User: Which surface does this nanobody cover on its target, ATP synthase subunit delta from the Parcubacteria group?

Target sequence: MKIAATYARALFDLIENDGSKKAATYLSNLDGVLKRRGHQRLLPQIFNQYQRLELSKQRSEKQQEVTPEQERTRHLLELYRKLTQTV

Starting nanobody: QVQLQESGGGLVQAGGSLRLSCAASGRTDDIFAYGWFRQAPGKEREFVATVSRIIDFTVYADFVKGRFTLSRDNAKNMVYLQMNSLKPEDTAVYYCGASRSFLISRRPEKYDYWGQGTQVTVSS

Structure prediction before any mutation:
Amino acid sequence: MKIAATYARALFDLIENDGSKKAATYLSNLDGVLKRRGHQRLLPQIFNQYQRLELSKQRSEKQQEVTPEQERTRHLLELYRKLTQTV
Amino acid sequence: QVQLQESGGGLVQAGGSLRLSCAASGRTDDIFAYGWFRQAPGKEREFVATVSRIIDFTVYADFVKGRFTLSRDNAKNMVYLQMNSLKPEDTAVYYCGASRSFLISRRPEKYDYWGQGTQVTVSS
């Protein structure tokens, strides 16, 4: 298992959950962790692995087939959630 | 809303040195990286070097081979390219670019803002 891929997955998951507005903070925090562990040399590999995760996500989303029936079901589920949400 | 201004180009003999400067103004808070690119007549814009604005991380093109050094001064919003041991094939217009993408990239299409360029001419 490559350590760089582990760092890239963690960074990717954090940004996906919290949005791009915290990306500078997460990048700075990652750099701090890398310095403490002596792993700064992995940054090129981490960025390459991060980019692969982004491209893989985009391809999966574009290749997903969605039938009219599946879209109707999705809309109904979204409406159900809105109508049954508690404050 | 970021403006970039290059300076420091000129004519120099082979083996000489030049220092290029790039002044960034405007809303630089959103910038993650600054890069230097170059373009000779009839050629596509070529990656030279890039540096993160956030962390201490710099990438150079292979042809640089230690001849160029990229540095930055975030307090002054300045980026510098020290070019030593210049060769006639380094003759080009040099452009400063700035990117809002946190991924450091060698690809010019990943840069959102560009300066006007500064001419570097190396005579044999």

Model: It covers a helical, largely hydrophobic face that includes target Leu27, Leu43, Phe47 and Tyr50, using all three CDR loops. Numbering runs sequentially along each chain. All structures and binding outcomes here are computed, not measured. Each mutant is built on and compared with the baseline, the best design so far.

User: Binder Phe57, in CDR2, rests against target Leu43, Pro44 and Phe47. How would binding shift with F57Q?

Model: It is predicted to weaken, and no reliable pose emerges. A polar amide probably covers this greasy patch less well than a ring.

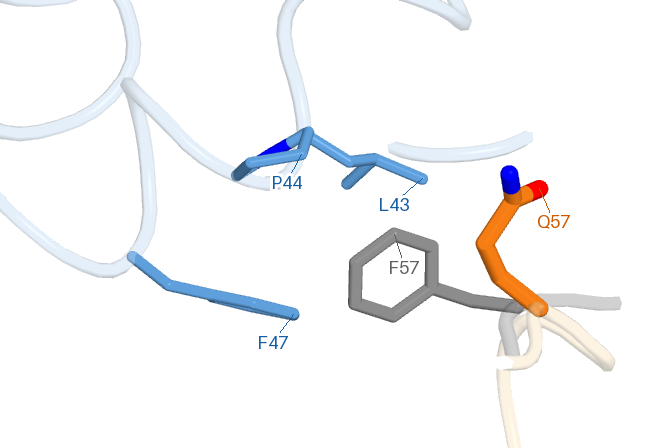
F57Q overlaid on the baseline pose near target Leu43, Pro44 and Phe47, with the old side chain gray, the new one orange and target residues blue. Throughout, dashed lines are the polar contacts of just the one model drawn; the discussion ignores those that don't recur across predictions.

User: Binder Phe32, in CDR1, touches target Ala23 and Ala24. How does F32S/F57K alter recognition?

Model: Predicted recognition worsens, with placement uncertain. Both mutations replace a hydrophobic ring with a polar side chain, so either could be responsible.

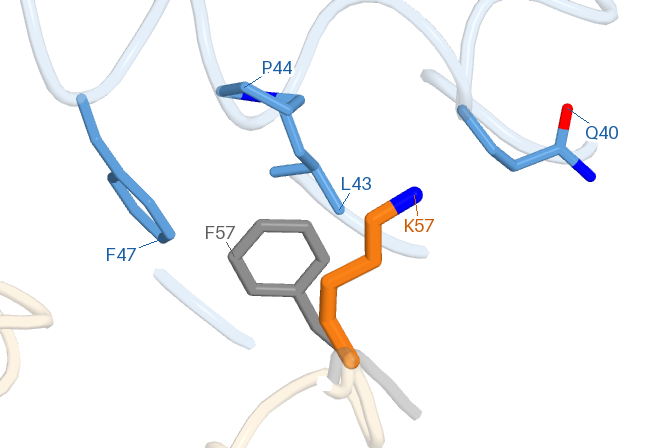
F57K overlaid on the baseline pose near target Leu43, Pro44 and Phe47.

User: Tighter or looser with F57S alone?

Model: Looser, in the prediction, and without a dependable pose. Serine is probably too small and polar to cover the patch.

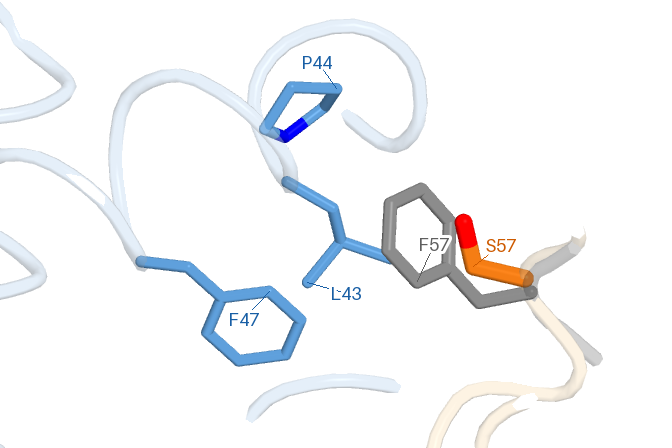
F57S overlaid on the baseline pose near target Leu43, Pro44 and Phe47.

User: Binder Arg107, in CDR3, grazes target Gln51. Does F57R/R107K make a better or worse binder?

Model: A worse one is predicted, with no clear placement. Putting a charge on the hydrophobic patch seems likelier to hurt than the conservative lysine swap, though they are not separated.

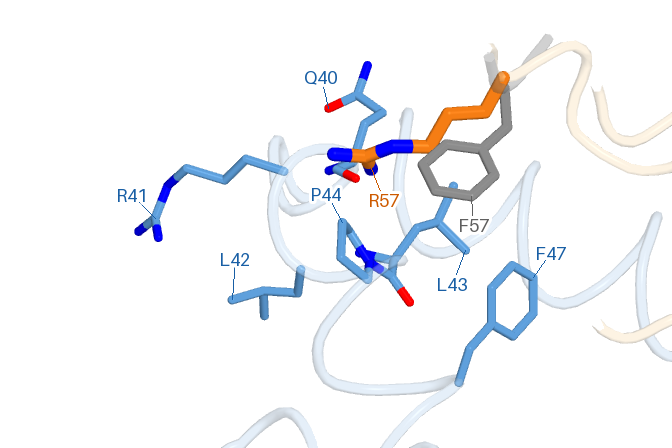
F57R overlaid on the baseline pose beside target residues Gln40 to Pro44 and Phe47.

User: What would F32I/F57I, replacing both rings with branched hydrophobes, do to binding?

Model: It is expected to weaken, and the pose is unresolved. Hydrophobicity alone appears insufficient at one or both positions.

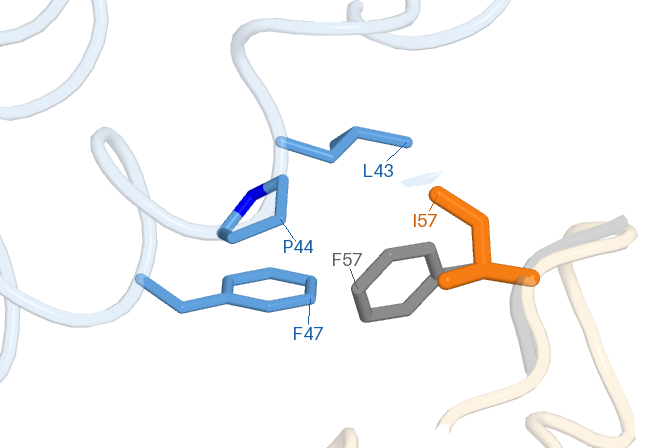
F57I overlaid on the baseline pose near target Leu43, Pro44 and Phe47.

User: Binder Ile55, in CDR2, contacts target Leu27, Asp31 and Leu43. How does I55H affect recognition?

Model: Modelled recognition declines, with no trustworthy pose. Despite the nearby aspartate, a polar ring probably fits poorly between two leucines.

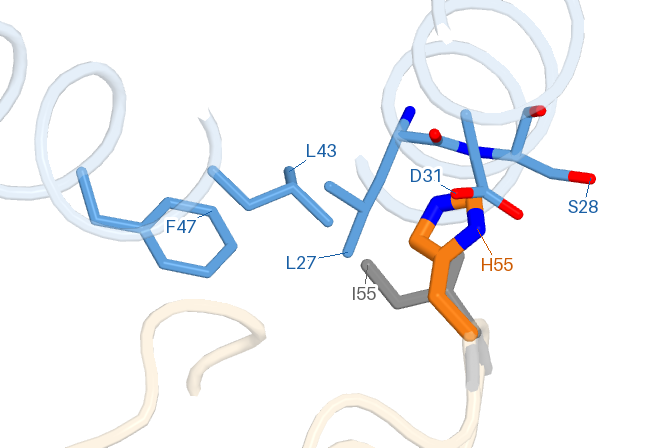
I55H overlaid on the baseline pose near target Leu27, Asp31 and Leu43.

User: At those two CDR2 positions, is I55L/F57W tighter or looser?

Model: Neither, really, as predicted, so the baseline stays. Binder Trp57 keeps the old ring's partners, and Leu55 adds target Phe47. Binder Phe32 reaches target Leu27 and the Asp56 backbone hydrogen-bonds to target Asp31, while binder Phe102 loses target Leu11. A branched hydrophobe and a large aromatic seem to preserve the fit.

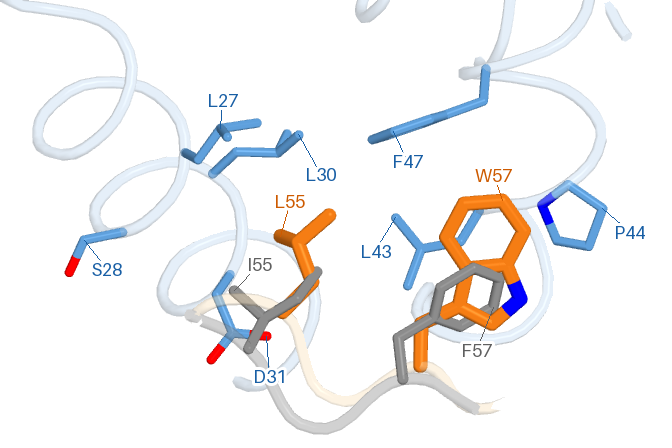
I55L/F57W near target Leu27, Asp31, Leu43, Pro44 and Phe47.

User: Is the binder better or worse with F32L, at the ring touching target Ala23 and Ala24?

Model: Better, by prediction, and this becomes the baseline. Binder Leu32 only brushes target Ala24, while binder Phe102 gains target Ala23. The smaller side chain may leave CDR3 room to settle.

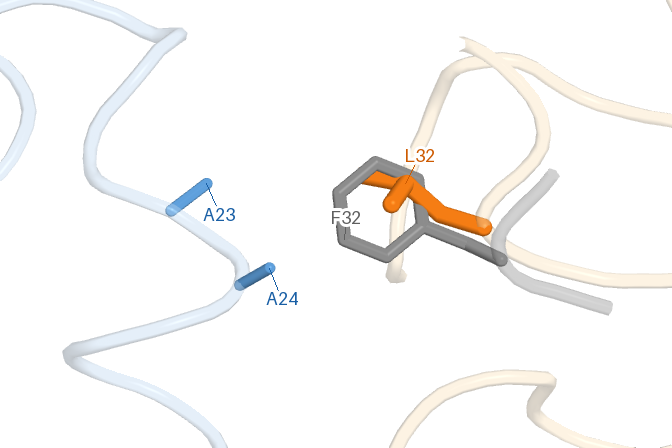
F32L beside target Ala23 and Ala24.

User: In CDR3, binder Phe102 contacts target Leu11, Ile15, Ala23, Leu27, Phe47 and Tyr50, and binder Ile104 touches target Phe47. How would binding respond to F102M/I104M?

Model: It is predicted to strengthen, and both mutations carry forward. The pose shifts: binder Met102 lies against target Glu54, while Met104 keeps target Phe47 and forms a backbone hydrogen bond to target Gln51. Binder Leu103 trades target Phe47 for Leu11, and binder Leu32 and Val59 settle on target Ala24 and Phe47, respectively. Flexible methionines may allow the loop to reseat, but neither can be credited alone.

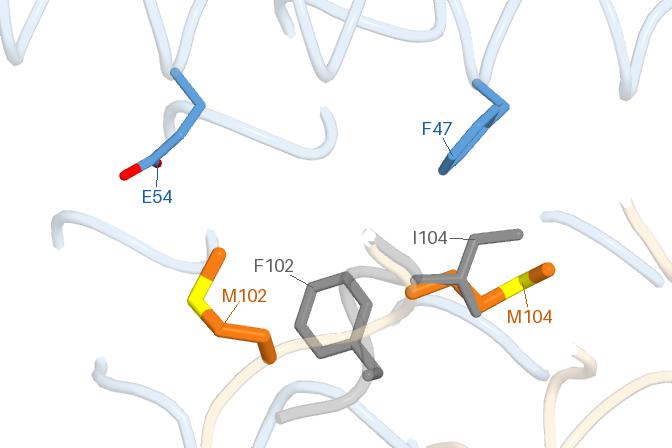
F102M/I104M near target Phe47 and Glu54, with the old binder overlaid on the new pose.

User: Binder Ile54, in CDR2, meets target Ala24, Leu27 and Ser28. Binder Arg106, in CDR3, lies on target Phe47 and hydrogen-bonds to Asn48. What does I54R/R106H do to recognition?

Model: Predicted recognition worsens sharply, leaving no reliable pose. Arginine may be too bulky and charged for position 54, and histidine too short for 106.

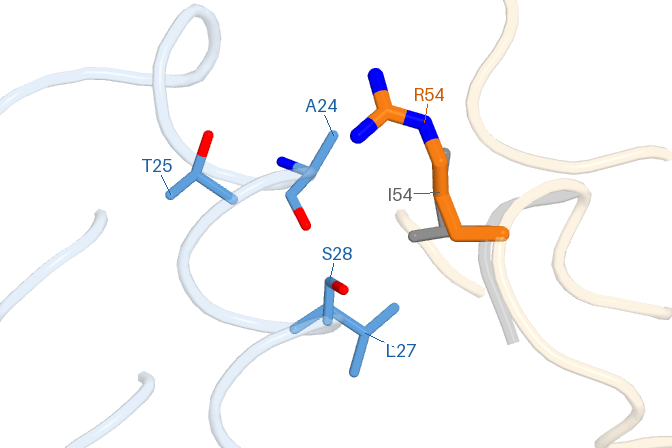
I54R overlaid on the baseline pose near target Ala24, Leu27 and Ser28.

User: Binder Ser52, in CDR2, skims target Leu27, and Ser101, in CDR3, skims target Ser20. Tighter or looser after S52A/S101I?

Model: Much looser is the prediction, with uncertain placement. Such faint contacts do not explain it; the serines may support the loops' shapes.

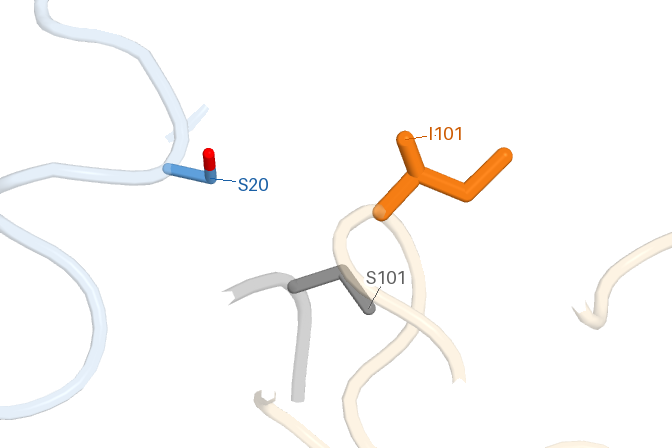
S101I beside target Ser20.

User: Binder Arg100, in CDR3, grazes target Ser20, and Met104 contacts target Phe47 and Gln51. Does R100G/M104W give a better or worse binder?

Model: Predicted binding stays comparable, and the baseline stands. Binder Gly100 still grazes target Ser20, and Trp104 keeps methionine's contacts while adding target Leu27. Binder Thr50 and Lys110 pack against target Phe47 and Glu54, respectively. There seems to be room for a ring, without net benefit in this pair.

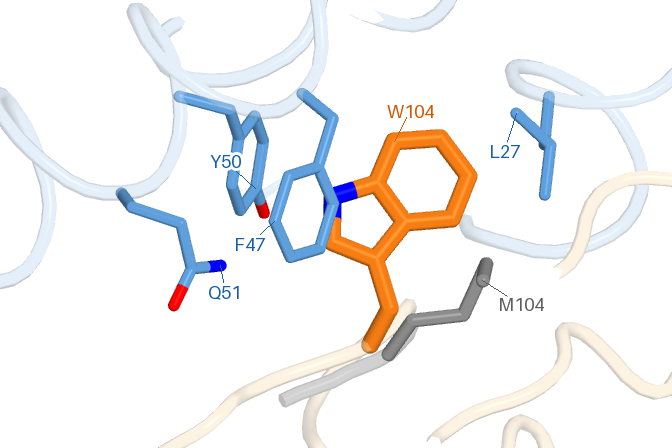
M104W among target Leu27, Phe47, Tyr50 and Gln51.

User: Binder Leu103 touches target Leu11, Ile15, Ala23, Leu27 and Tyr50, while Ser105 brushes target Phe47 and Gln51. How would L103I/S105D shift binding?

Model: It is expected to strengthen, making this the baseline. Binder Ile103 retains only target Leu27 and Tyr50, and binder Lys110 loses a salt bridge to target Glu54, but binder Asp105 hydrogen-bonds to target Gln51. A carboxylate suits that amide and may explain the gain, although the mutations are not isolated.

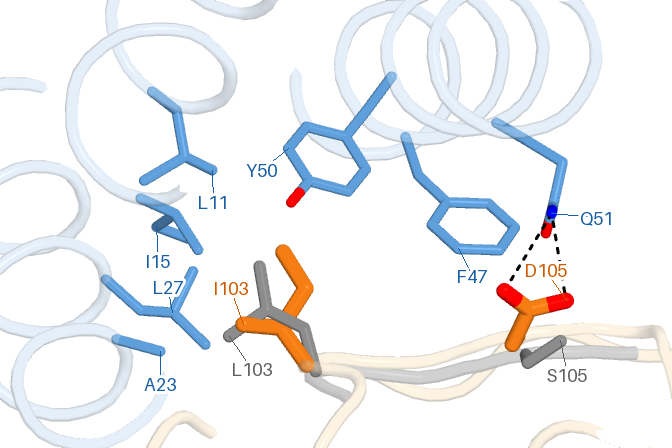
L103I/S105D near target Leu27, Phe47, Tyr50 and Gln51.

User: Binder Phe57 still covers target Leu43, Pro44 and Phe47. How does F57Y change recognition?

Model: Modelled recognition becomes far worse. Binder Tyr57 keeps target Leu43 and Pro44 but loses Phe47, as do binder Val59 and Arg106, and the arginine's bond to target Asn48 disappears. The added hydroxyl probably disturbs this close hydrophobic cluster.

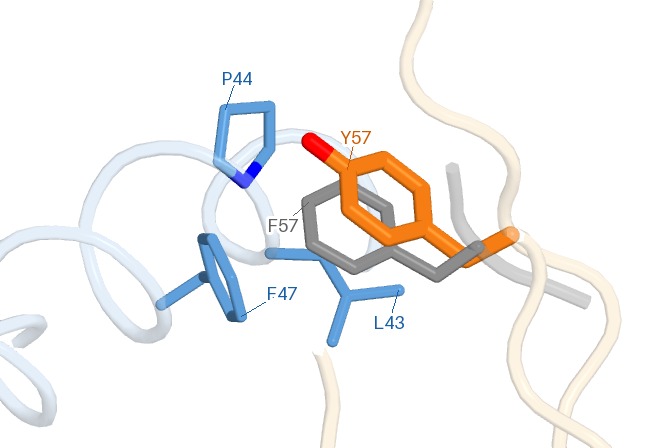
F57Y near target Leu43, Pro44 and Phe47.

User: Binder Ile55 contacts target Leu27, Asp31 and Leu43, and binder Asp105 bonds to target Gln51. Tighter or looser with I55M/D105N?

Model: Far looser, in the prediction, with no dependable pose. The loss of branching at 55, of charge at 105, or of both could be the cause.

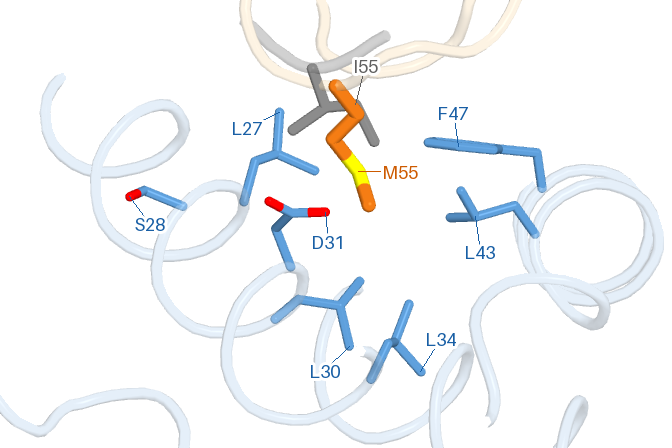
I55M near target Leu27, Asp31 and Leu43.

User: Binder Ile103 rests on target Leu27 and Tyr50. Is F57E/I103T a better or worse binder?

Model: A much worse one is predicted, without a clear placement. Both mutations bring polar groups to hydrophobic contacts, where shedding water is probably costly.

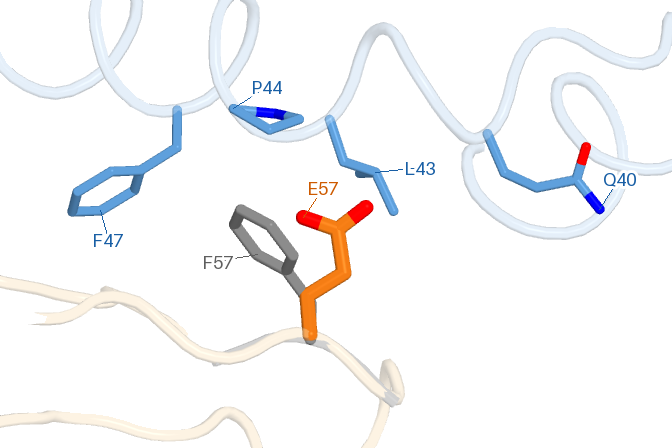
F57E overlaid on the baseline pose near target Leu43, Pro44 and Phe47.

User: How would binding shift with F57L/D105T, changing that ring and the partner of target Gln51?

Model: It is expected to weaken greatly, and the pose is unresolved. Leucine lacks the broad aromatic face and threonine the carboxylate; either loss may matter.

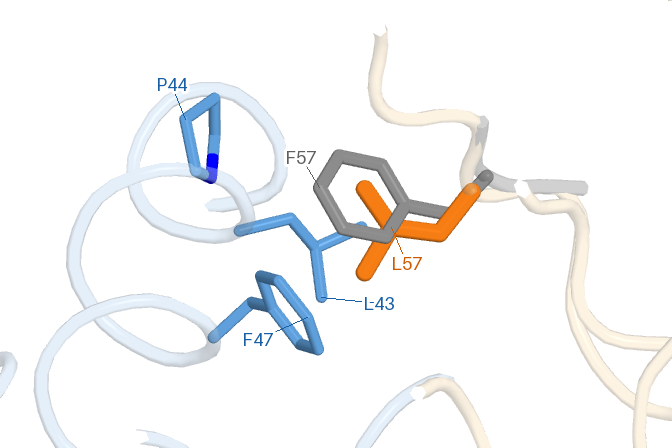
F57L overlaid on the baseline pose near target Leu43, Pro44 and Phe47.

User: Binder Ile54 meets target Ala24, Leu27 and Ser28, while Arg106 engages target Phe47, Asn48 and, through a backbone bond, Gln51. How does I54A/R106L alter recognition?

Model: Predicted recognition falls steeply. Binder Ala54 keeps target Ala24 and Leu27 but loses Ser28, and binder Leu106 makes no stable contact. Arginine's reach and hydrogen bonding are plausibly missed, though the smaller alanine may contribute.

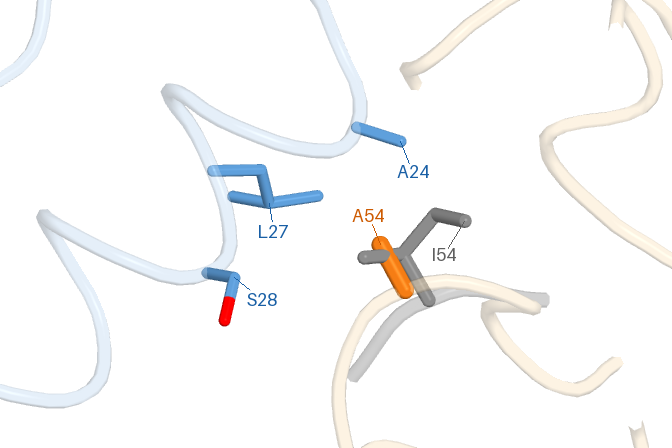
I54A near target Ala24, Leu27 and Ser28.

User: Binder Ser52 and Ile55 both border target Leu27. Tighter or looser after S52N/I55M?

Model: Much looser, as modelled. Binder Asn52 still skims target Leu27, and Met55 adds target Leu30 to isoleucine's partners. However, binder Arg106 loses target Phe47 and Asn48, and Arg107 loses target Leu55. Changes in CDR2 may tilt CDR3 away, with neither mutation singled out.

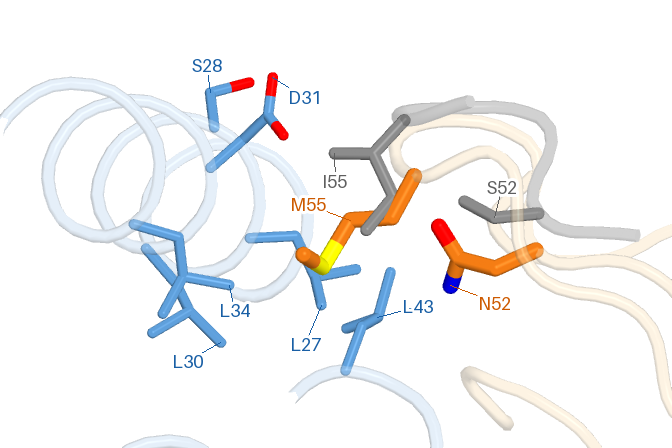
S52N/I55M near target Leu27, Leu30, Asp31 and Leu43.

User: Which design is best overall?

Model: The one carrying F32L/F102M/L103I/I104M/S105D, which has a confidently modelled interface and is predicted to bind far better than the start.

Final sequence: QVQLQESGGGLVQAGGSLRLSCAASGRTDDILAYGWFRQAPGKEREFVATVSRIIDFTVYADFVKGRFTLSRDNAKNMVYLQMNSLKPEDTAVYYCGASRSMIMDRRPEKYDYWGQGTQVTVSS

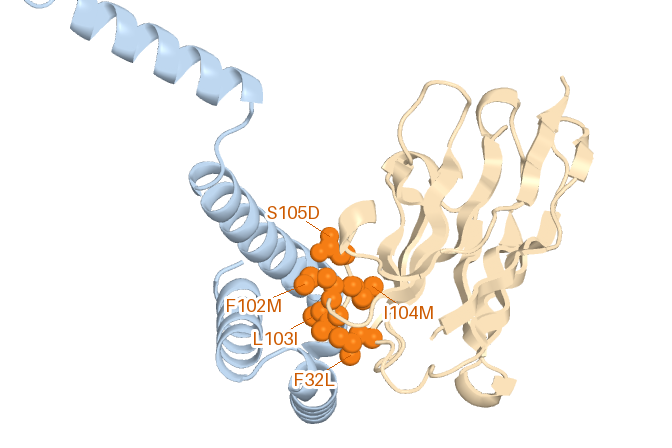
The final complex, with the target pale blue, the binder pale orange and side chains that differ from the start as orange spheres.

User: What does this target want from a binder?

Model: The predictions favor hydrophobic cover over target Leu27, Leu43, Pro44 and Phe47, edged by hydrogen bonds. In CDR2, that means branched hydrophobes at binder 54 and 55, phenylalanine or possibly tryptophan at 57, and Val59 against target Phe47. In CDR1, leucine is preferred to phenylalanine at 32.

In CDR3, they favor methionines at binder 102 and 104, with Ile103 on target Leu27 and Tyr50. Along the edge, binder Asp105 bonds to target Gln51, Arg106 to target Asn48, and Arg107 to target Gln58.

They disfavor small, charged or polar side chains at binder 57, including tyrosine, and histidine at 55. Aliphatics at 57, methionine at 55 and replacements for Ser52, Ile54, Ser101, Asp105 or Arg106 also fare poorly, though only paired mutants support that. Extra contacts alone do not ensure better predicted binding; keeping CDR2 and CDR3 seated together around target Phe47 appears to matter more.